A phenylalanine on a helix of the HepT-like domain-containing protein, with two histidines and a loop tyrosine nearby, marked the site addressed by this series of 93-residue minibinders. Nothing was measured experimentally; all structures and effects on binding were computed predictions.

Target sequence: MDKNTLIILKTDLNAQLKLIQSISQKLNERANGLNSDDIIRLESVAYQIHNLYNATEDLLKIVATYFENNITEMTKWHSALLQRMAQDIVGIRPGLLSQETFLLLNSLRGFRHFFRHAYGTPIEYEQLKINLDKARNLLPNLEKDIANFIETISNLD

Starting binder and first lead: EAFEDLMVEIVHAKAAGDKARFQAKFKQLTPDEQNLMGMLLDDKAPREFMALFKDWARRERGFSEARLDEFERRFAAQTDMEGRLAVLREALS

Modelled complex:
Amino acid sequence: MDKNTLIILKTDLNAQLKLIQSISQKLNERANGLNSDDIIRLESVAYQIHNLYNATEDLLKIVATYFENNITEMTKWHSALLQRMAQDIVGIRPGLLSQETFLLLNSLRGFRHFFRHAYGTPIEYEQLKINLDKARNLLPNLEKDIANFIETISNLD
Amino acid sequence: EAFEDLMVEIVHAKAAGDKARFQAKFKQLTPDEQNLMGMLLDDKAPREFMALFKDWARRERGFSEARLDEFERRFAAQTDMEGRLAVLREALS
Repeated sequence: MDKNTLIILKTDLNAQLKLIQSISQKLNERANGLNSDDIIRLESVAYQIHNLYNATEDLLKIVATYFENNITEMTKWHSALLQRMAQDIVGIRPGLLSQETFLLLNSLRGFRHFFRHAYGTPIEYEQLKINLDKARNLLPNLEKDIANFIETISNLD
Repeated sequence: EAFEDLMVEIVHAKAAGDKARFQAKFKQLTPDEQNLMGMLLDDKAPREFMALFKDWARRERGFSEARLDEFERRFAAQTDMEGRLAVLREALS
């Protein structure tokens, strides 16, 4: 990867990370004072958890665009984006996600699929609370992973 | 009711369009089991389900790496949901 492309990639990753940080702050503000009786608030918090997941997935897509563009366009790659980002791709790029971040995101992906398949089952307070804790743990783990990734790709040449 | 039995009932209730039974059984799952169930119901992501299940089974059921490897091999060999449920039920029994 040439020097100018690396600078643009770092800029794009940092911009997307700032968006993720902003969503995490909004999530925390909406979750403040959350209780089991406020069903609209429970749904609002769940929505922000999904926004956080989606913004993080968009960051993964940025990395894929810079390193995997031609491979992805050929549609021969069968690994899901999330699992692929937890793995080194030999000769192409290091892994982005630590195992901890991968498991948090993968669990939150399961929570997101709940909405799609659960016949409008109401979100229960205990379910939301567990997923909120996972979403809150995501950001510091993701920040560390991005910093390590940027350091690694900056030293490859 | 054991997680492996609830999984079967939830899948069958979804296939039957039985909303009330689906909701009643789903609510009996712990939150982590609910997230696992969400991944299982999305059969486009069997590798992601496997990764989440292995982490859960290691932590919550004390599965050895050998037991996890055997389960993964058997699960990956299945081509439909009923086969996957059978392997899951045997693994969790």

The first design carried L52S, at a helix 4 leucine that rested against target Ser107. Judged against the starting binder, its predicted hold on the target was looser. No reliable binding arrangement emerged; serine may have been too short to reach the target helix.

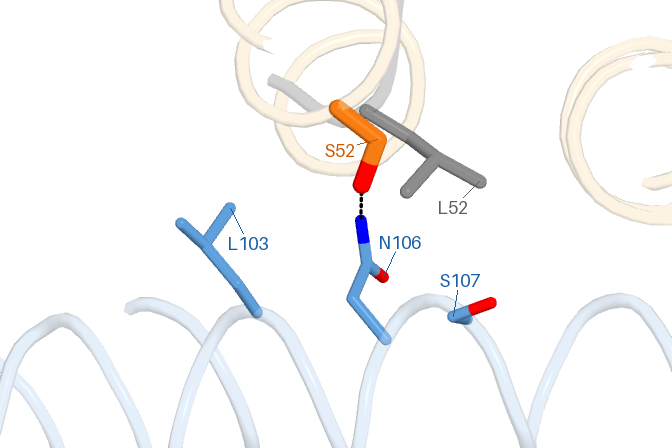
L52S near target Leu103, Asn106 and Ser107, with the old side chain gray, the new one orange and target residues blue. Only one of the repeated predictions is pictured each time, with dashes for its possible hydrogen bonds; the text goes by what most predictions agree on, which may be fewer bonds.

K19G removed a helix 2 side chain that lay against target Tyr119. Modeling suggested that the binder lost affinity. The complex could not be placed with confidence, but glycine probably both gave up the ring contact and destabilized the helix.

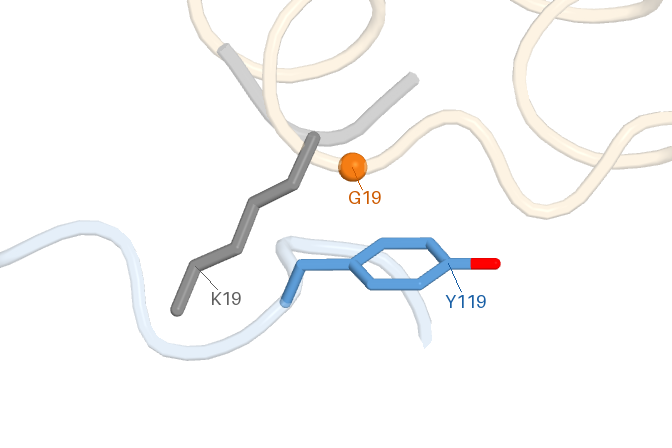
K19G beside target Tyr119.

M39L replaced a helix 3 methionine in contact with target Arg109 and Gly110. Predicted affinity stood far above that of the starting binder, and this design became the current lead. Leucine kept both contacts and added target Asn106, while the hydrogen bond to target His113 passed from binder Asp42 to the backbone of binder Leu41. A branched, less flexible side chain may have fitted the shallow surface at the glycine more snugly.

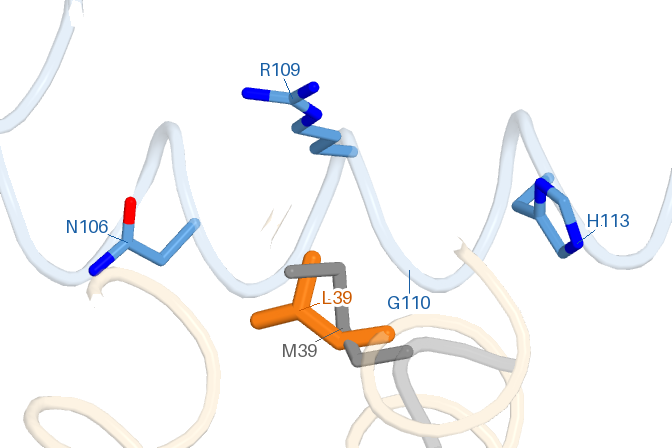
M39L among target Asn106, Arg109, Gly110 and His113.

R47E reversed the charge of a helix 4 residue that grazed target Ala80 and Gln83. The model indicated a weaker interface than in the current lead. Glutamate only brushed Gln83, and neighboring binder Glu48 lost its packing against target Leu82 and Asn106, despite a new hydrogen bond to the Leu82 backbone. Adjacent negative charges may have unsettled this region.

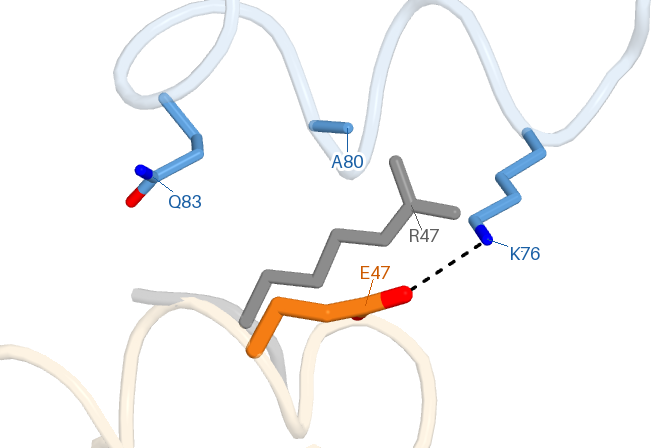
R47E with target Lys76, Ala80 and Gln83.

N35H altered a helix 3 asparagine that hydrogen-bonded to target Ser107 and Asn131 and lay against Phe111. Relative to the current lead, the computed hold was far looser. The binder adopted a different pose, with histidine bonding to target Arg109 and His113 instead. The ring probably could not reproduce the small amide's bonds in the original space.

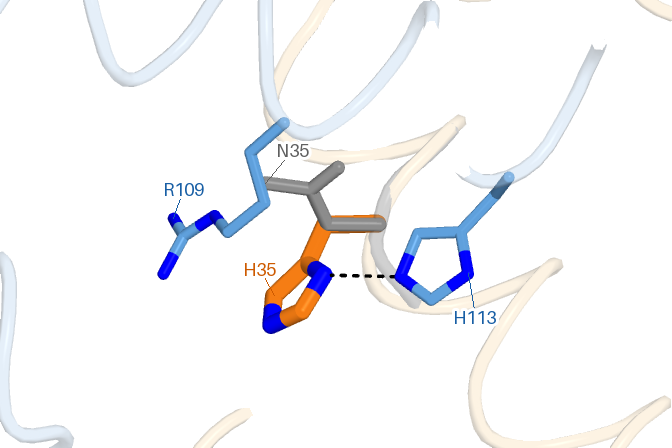
N35H near target Arg109 and His113, with the old binder laid onto the new pose.

N35Y put tyrosine in place of the same partner of target Ser107 and Asn131. Modeling suggested a large loss of affinity. No dependable pose was found, consistent with a site too confined for an aromatic ring.

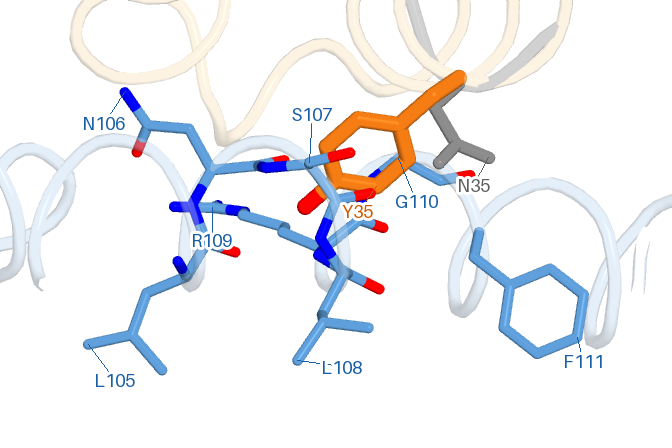
N35Y laid onto the earlier pose, with target residues Leu105 through Phe111.

A45G trimmed an alanine that touched target Arg109 from the loop between binder helices 3 and 4. Expected affinity fell far below that of the current lead. Glycine made only glancing contact with target Ser79 and Arg109, and binder Leu41 lost its backbone bond to target His113. Removing the methyl group likely cost packing and loosened the loop.

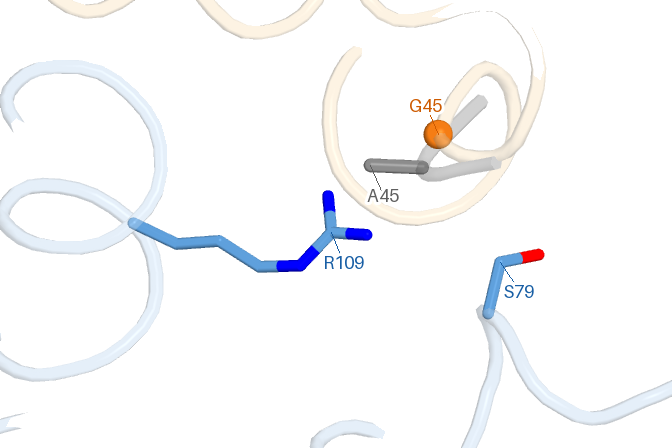
A45G near target Ser79 and Arg109.

F26S exchanged a helix 2 phenylalanine that leaned on target Phe114. According to the model, the interface strengthened, and the mutation joined M39L in the current lead. Serine still touched Phe114, while binder Phe22 gained contacts with target Phe114 and His117, and binder Lys14 with His117. Although a few interactions were lost elsewhere, the smaller residue may have let its neighbors settle closer to this aromatic patch.

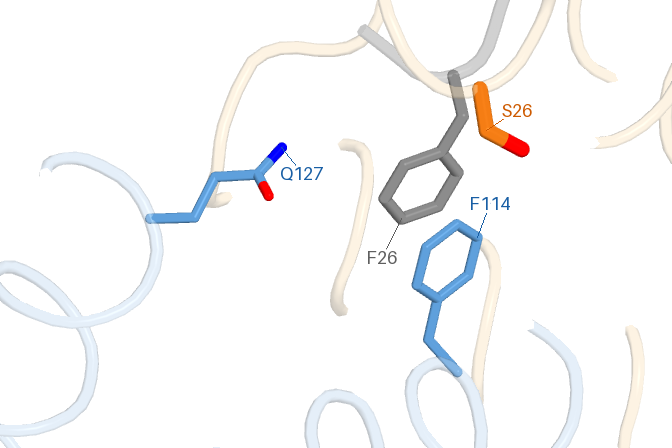
F26S with target Phe114 and Gln127.

N35K substituted lysine for the asparagine bonded to target Asn131 and to both the side chain and backbone of Ser107. Against the current lead, its predicted grip was much looser. The model found no convincing complex. Lysine is long and charged and cannot accept hydrogen bonds through its side chain, so it was probably a poor substitute for the amide.

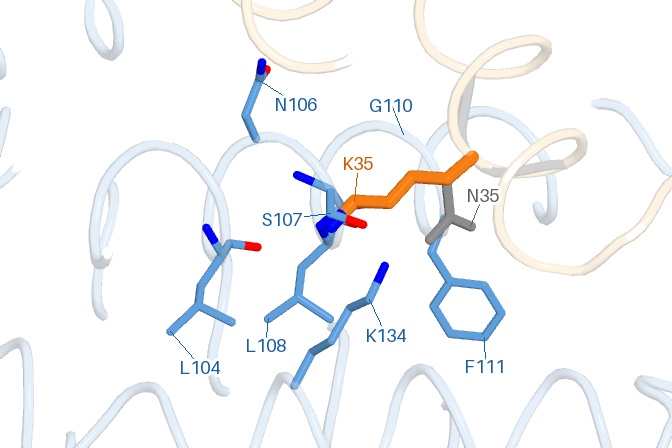
N35K laid onto the earlier pose, near target Ser107, Gly110, Phe111 and Lys134.

Q23F replaced a helix 2 glutamine hydrogen-bonded to target Thr121. The calculations suggested that affinity declined. Phenylalanine contacted target Ala118 and Thr121 without that bond, and binder Lys14 and Phe22 lost their packing against target Tyr119. The added bulk apparently disturbed the fit along the target loop.

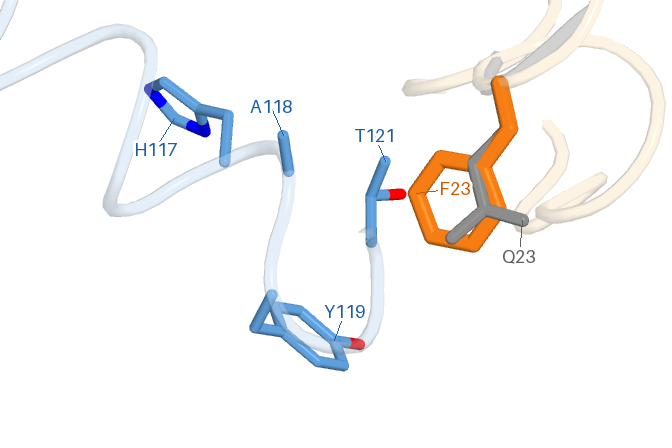
Q23F beside target His117, Ala118, Tyr119 and Thr121.

L52N changed the helix 4 leucine lying against target Ser107. Computed affinity rose above that of the current lead, and the mutation was carried forward with M39L and F26S. Asparagine nestled against target Leu103 and Asn106, hydrogen-bonding to Asn106 and the Leu103 backbone, while binder Arg47 and Glu48 engaged target Gln83. The amide seemed to offer a reach and bonding geometry that serine, tested in the starting binder, had lacked.

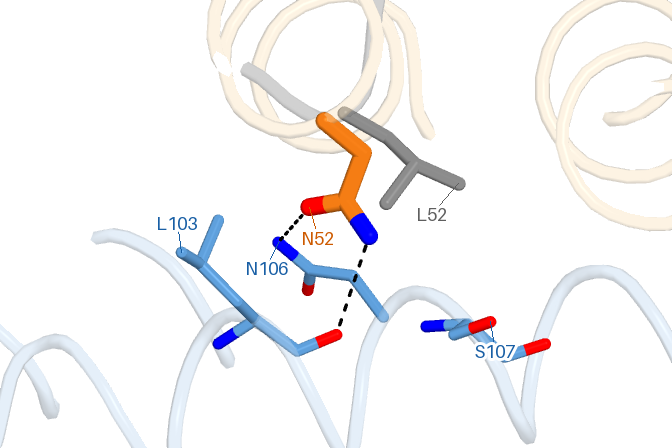
L52N with target Leu103, Asn106 and Ser107.

Q34F replaced a helix 3 glutamine that touched target Phe114 and hydrogen-bonded to Gln127. The modeled interface remained about as strong, and the current lead was kept. The ring met target Phe111, Phe114, Phe115 and Gln127, so added hydrophobic contact may simply have offset the lost hydrogen bond.

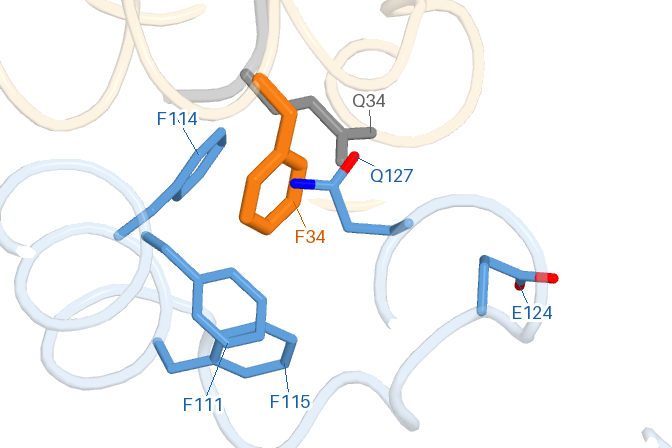
Q34F among target Phe111, Phe114, Phe115, Glu124 and Gln127.

N35Y was then made in the updated lead, where the asparagine still bridged target Ser107 and Asn131. The predicted hold was far looser than that lead's. Again no credible pose resulted, suggesting that F26S and L52N had not made room for tyrosine or replaced the amide's role.

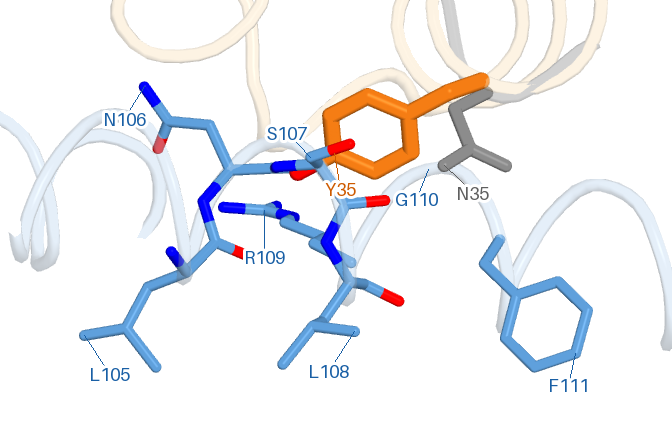
N35Y laid onto the preceding lead's pose, with target residues Leu105 through Phe111.

L41N changed a helix 3 leucine whose backbone hydrogen-bonded to target His113. Modeling suggested that the binder roughly retained its affinity, and the mutation was not adopted. Asparagine only skimmed His113, implying that neither the bond nor the leucine side chain contributed much.

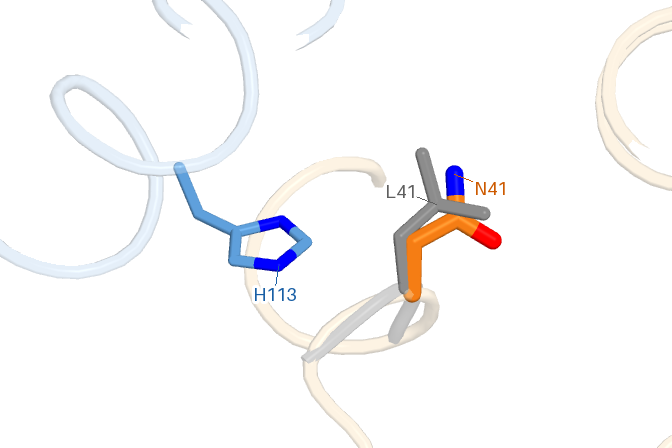
L41N beside target His113.

G17P altered a glycine in the loop between binder helices 1 and 2, in marginal contact with target Tyr119. Predicted affinity stood below that of the current lead. Proline was equally peripheral, so the contacts did not explain the decline; its rigid backbone may have strained the turn.

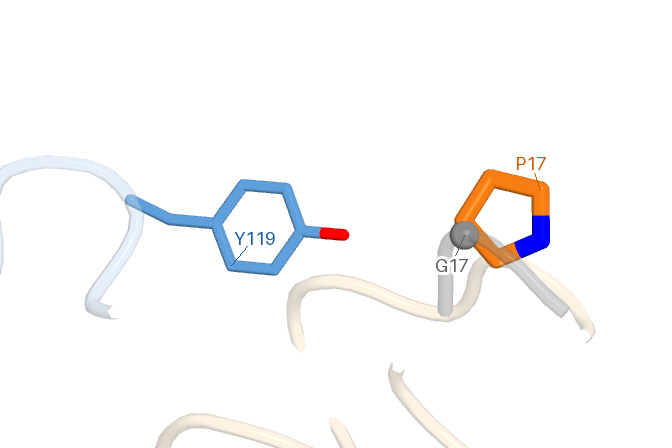
G17P near target Tyr119.

K27R exchanged a helix 2 lysine that scarcely reached target Glu124. The model left the interface essentially intact, and the current lead stood. Arginine touched Glu124 just as lightly, and conserving the charge at this rim position probably changed little.

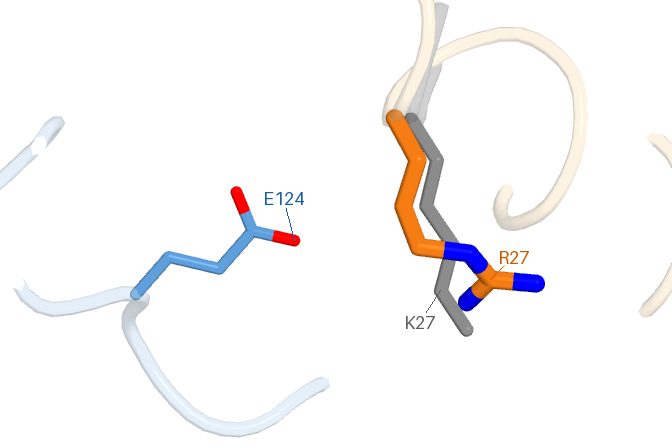
K27R near target Glu124.

The best design overall combined F26S, M39L and L52N. It ranked far above the starting binder in predicted binding, and its interface was modeled with confidence.

Final sequence: EAFEDLMVEIVHAKAAGDKARFQAKSKQLTPDEQNLMGLLLDDKAPREFMANFKDWARRERGFSEARLDEFERRFAAQTDMEGRLAVLREALS

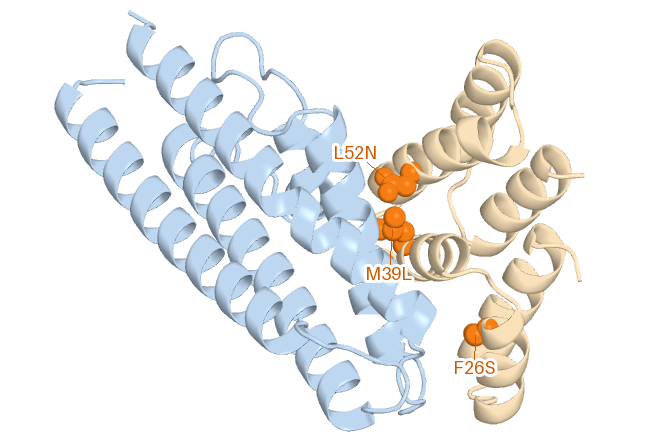
The final complex, with the target pale blue, the binder pale orange and the side chains from F26S, M39L and L52N as orange spheres.

Taken together, the predictions favored an interface centered on binder helix 3, with a small amide at position 35 bonding to target Ser107 and Asn131, and leucine at 39 covering target Asn106, Arg109 and Gly110. On one flank, they preferred asparagine at binder position 52, bonded to target Leu103 and Asn106, and alanine at 45 against target Arg109. On the other, they preferred serine over phenylalanine at binder position 26 beside target Phe114, with Lys19 meeting target Tyr119 and Gln23 bonding to target Thr121. Binder positions 34, 41 and 27 each tolerated the one substitution tried, without benefit. The predictions disfavored rings or lysine at 35 and glycine at 45 most strongly, followed by serine at 52, glycine at 19, phenylalanine at 23, glutamate at 47 and proline at 17.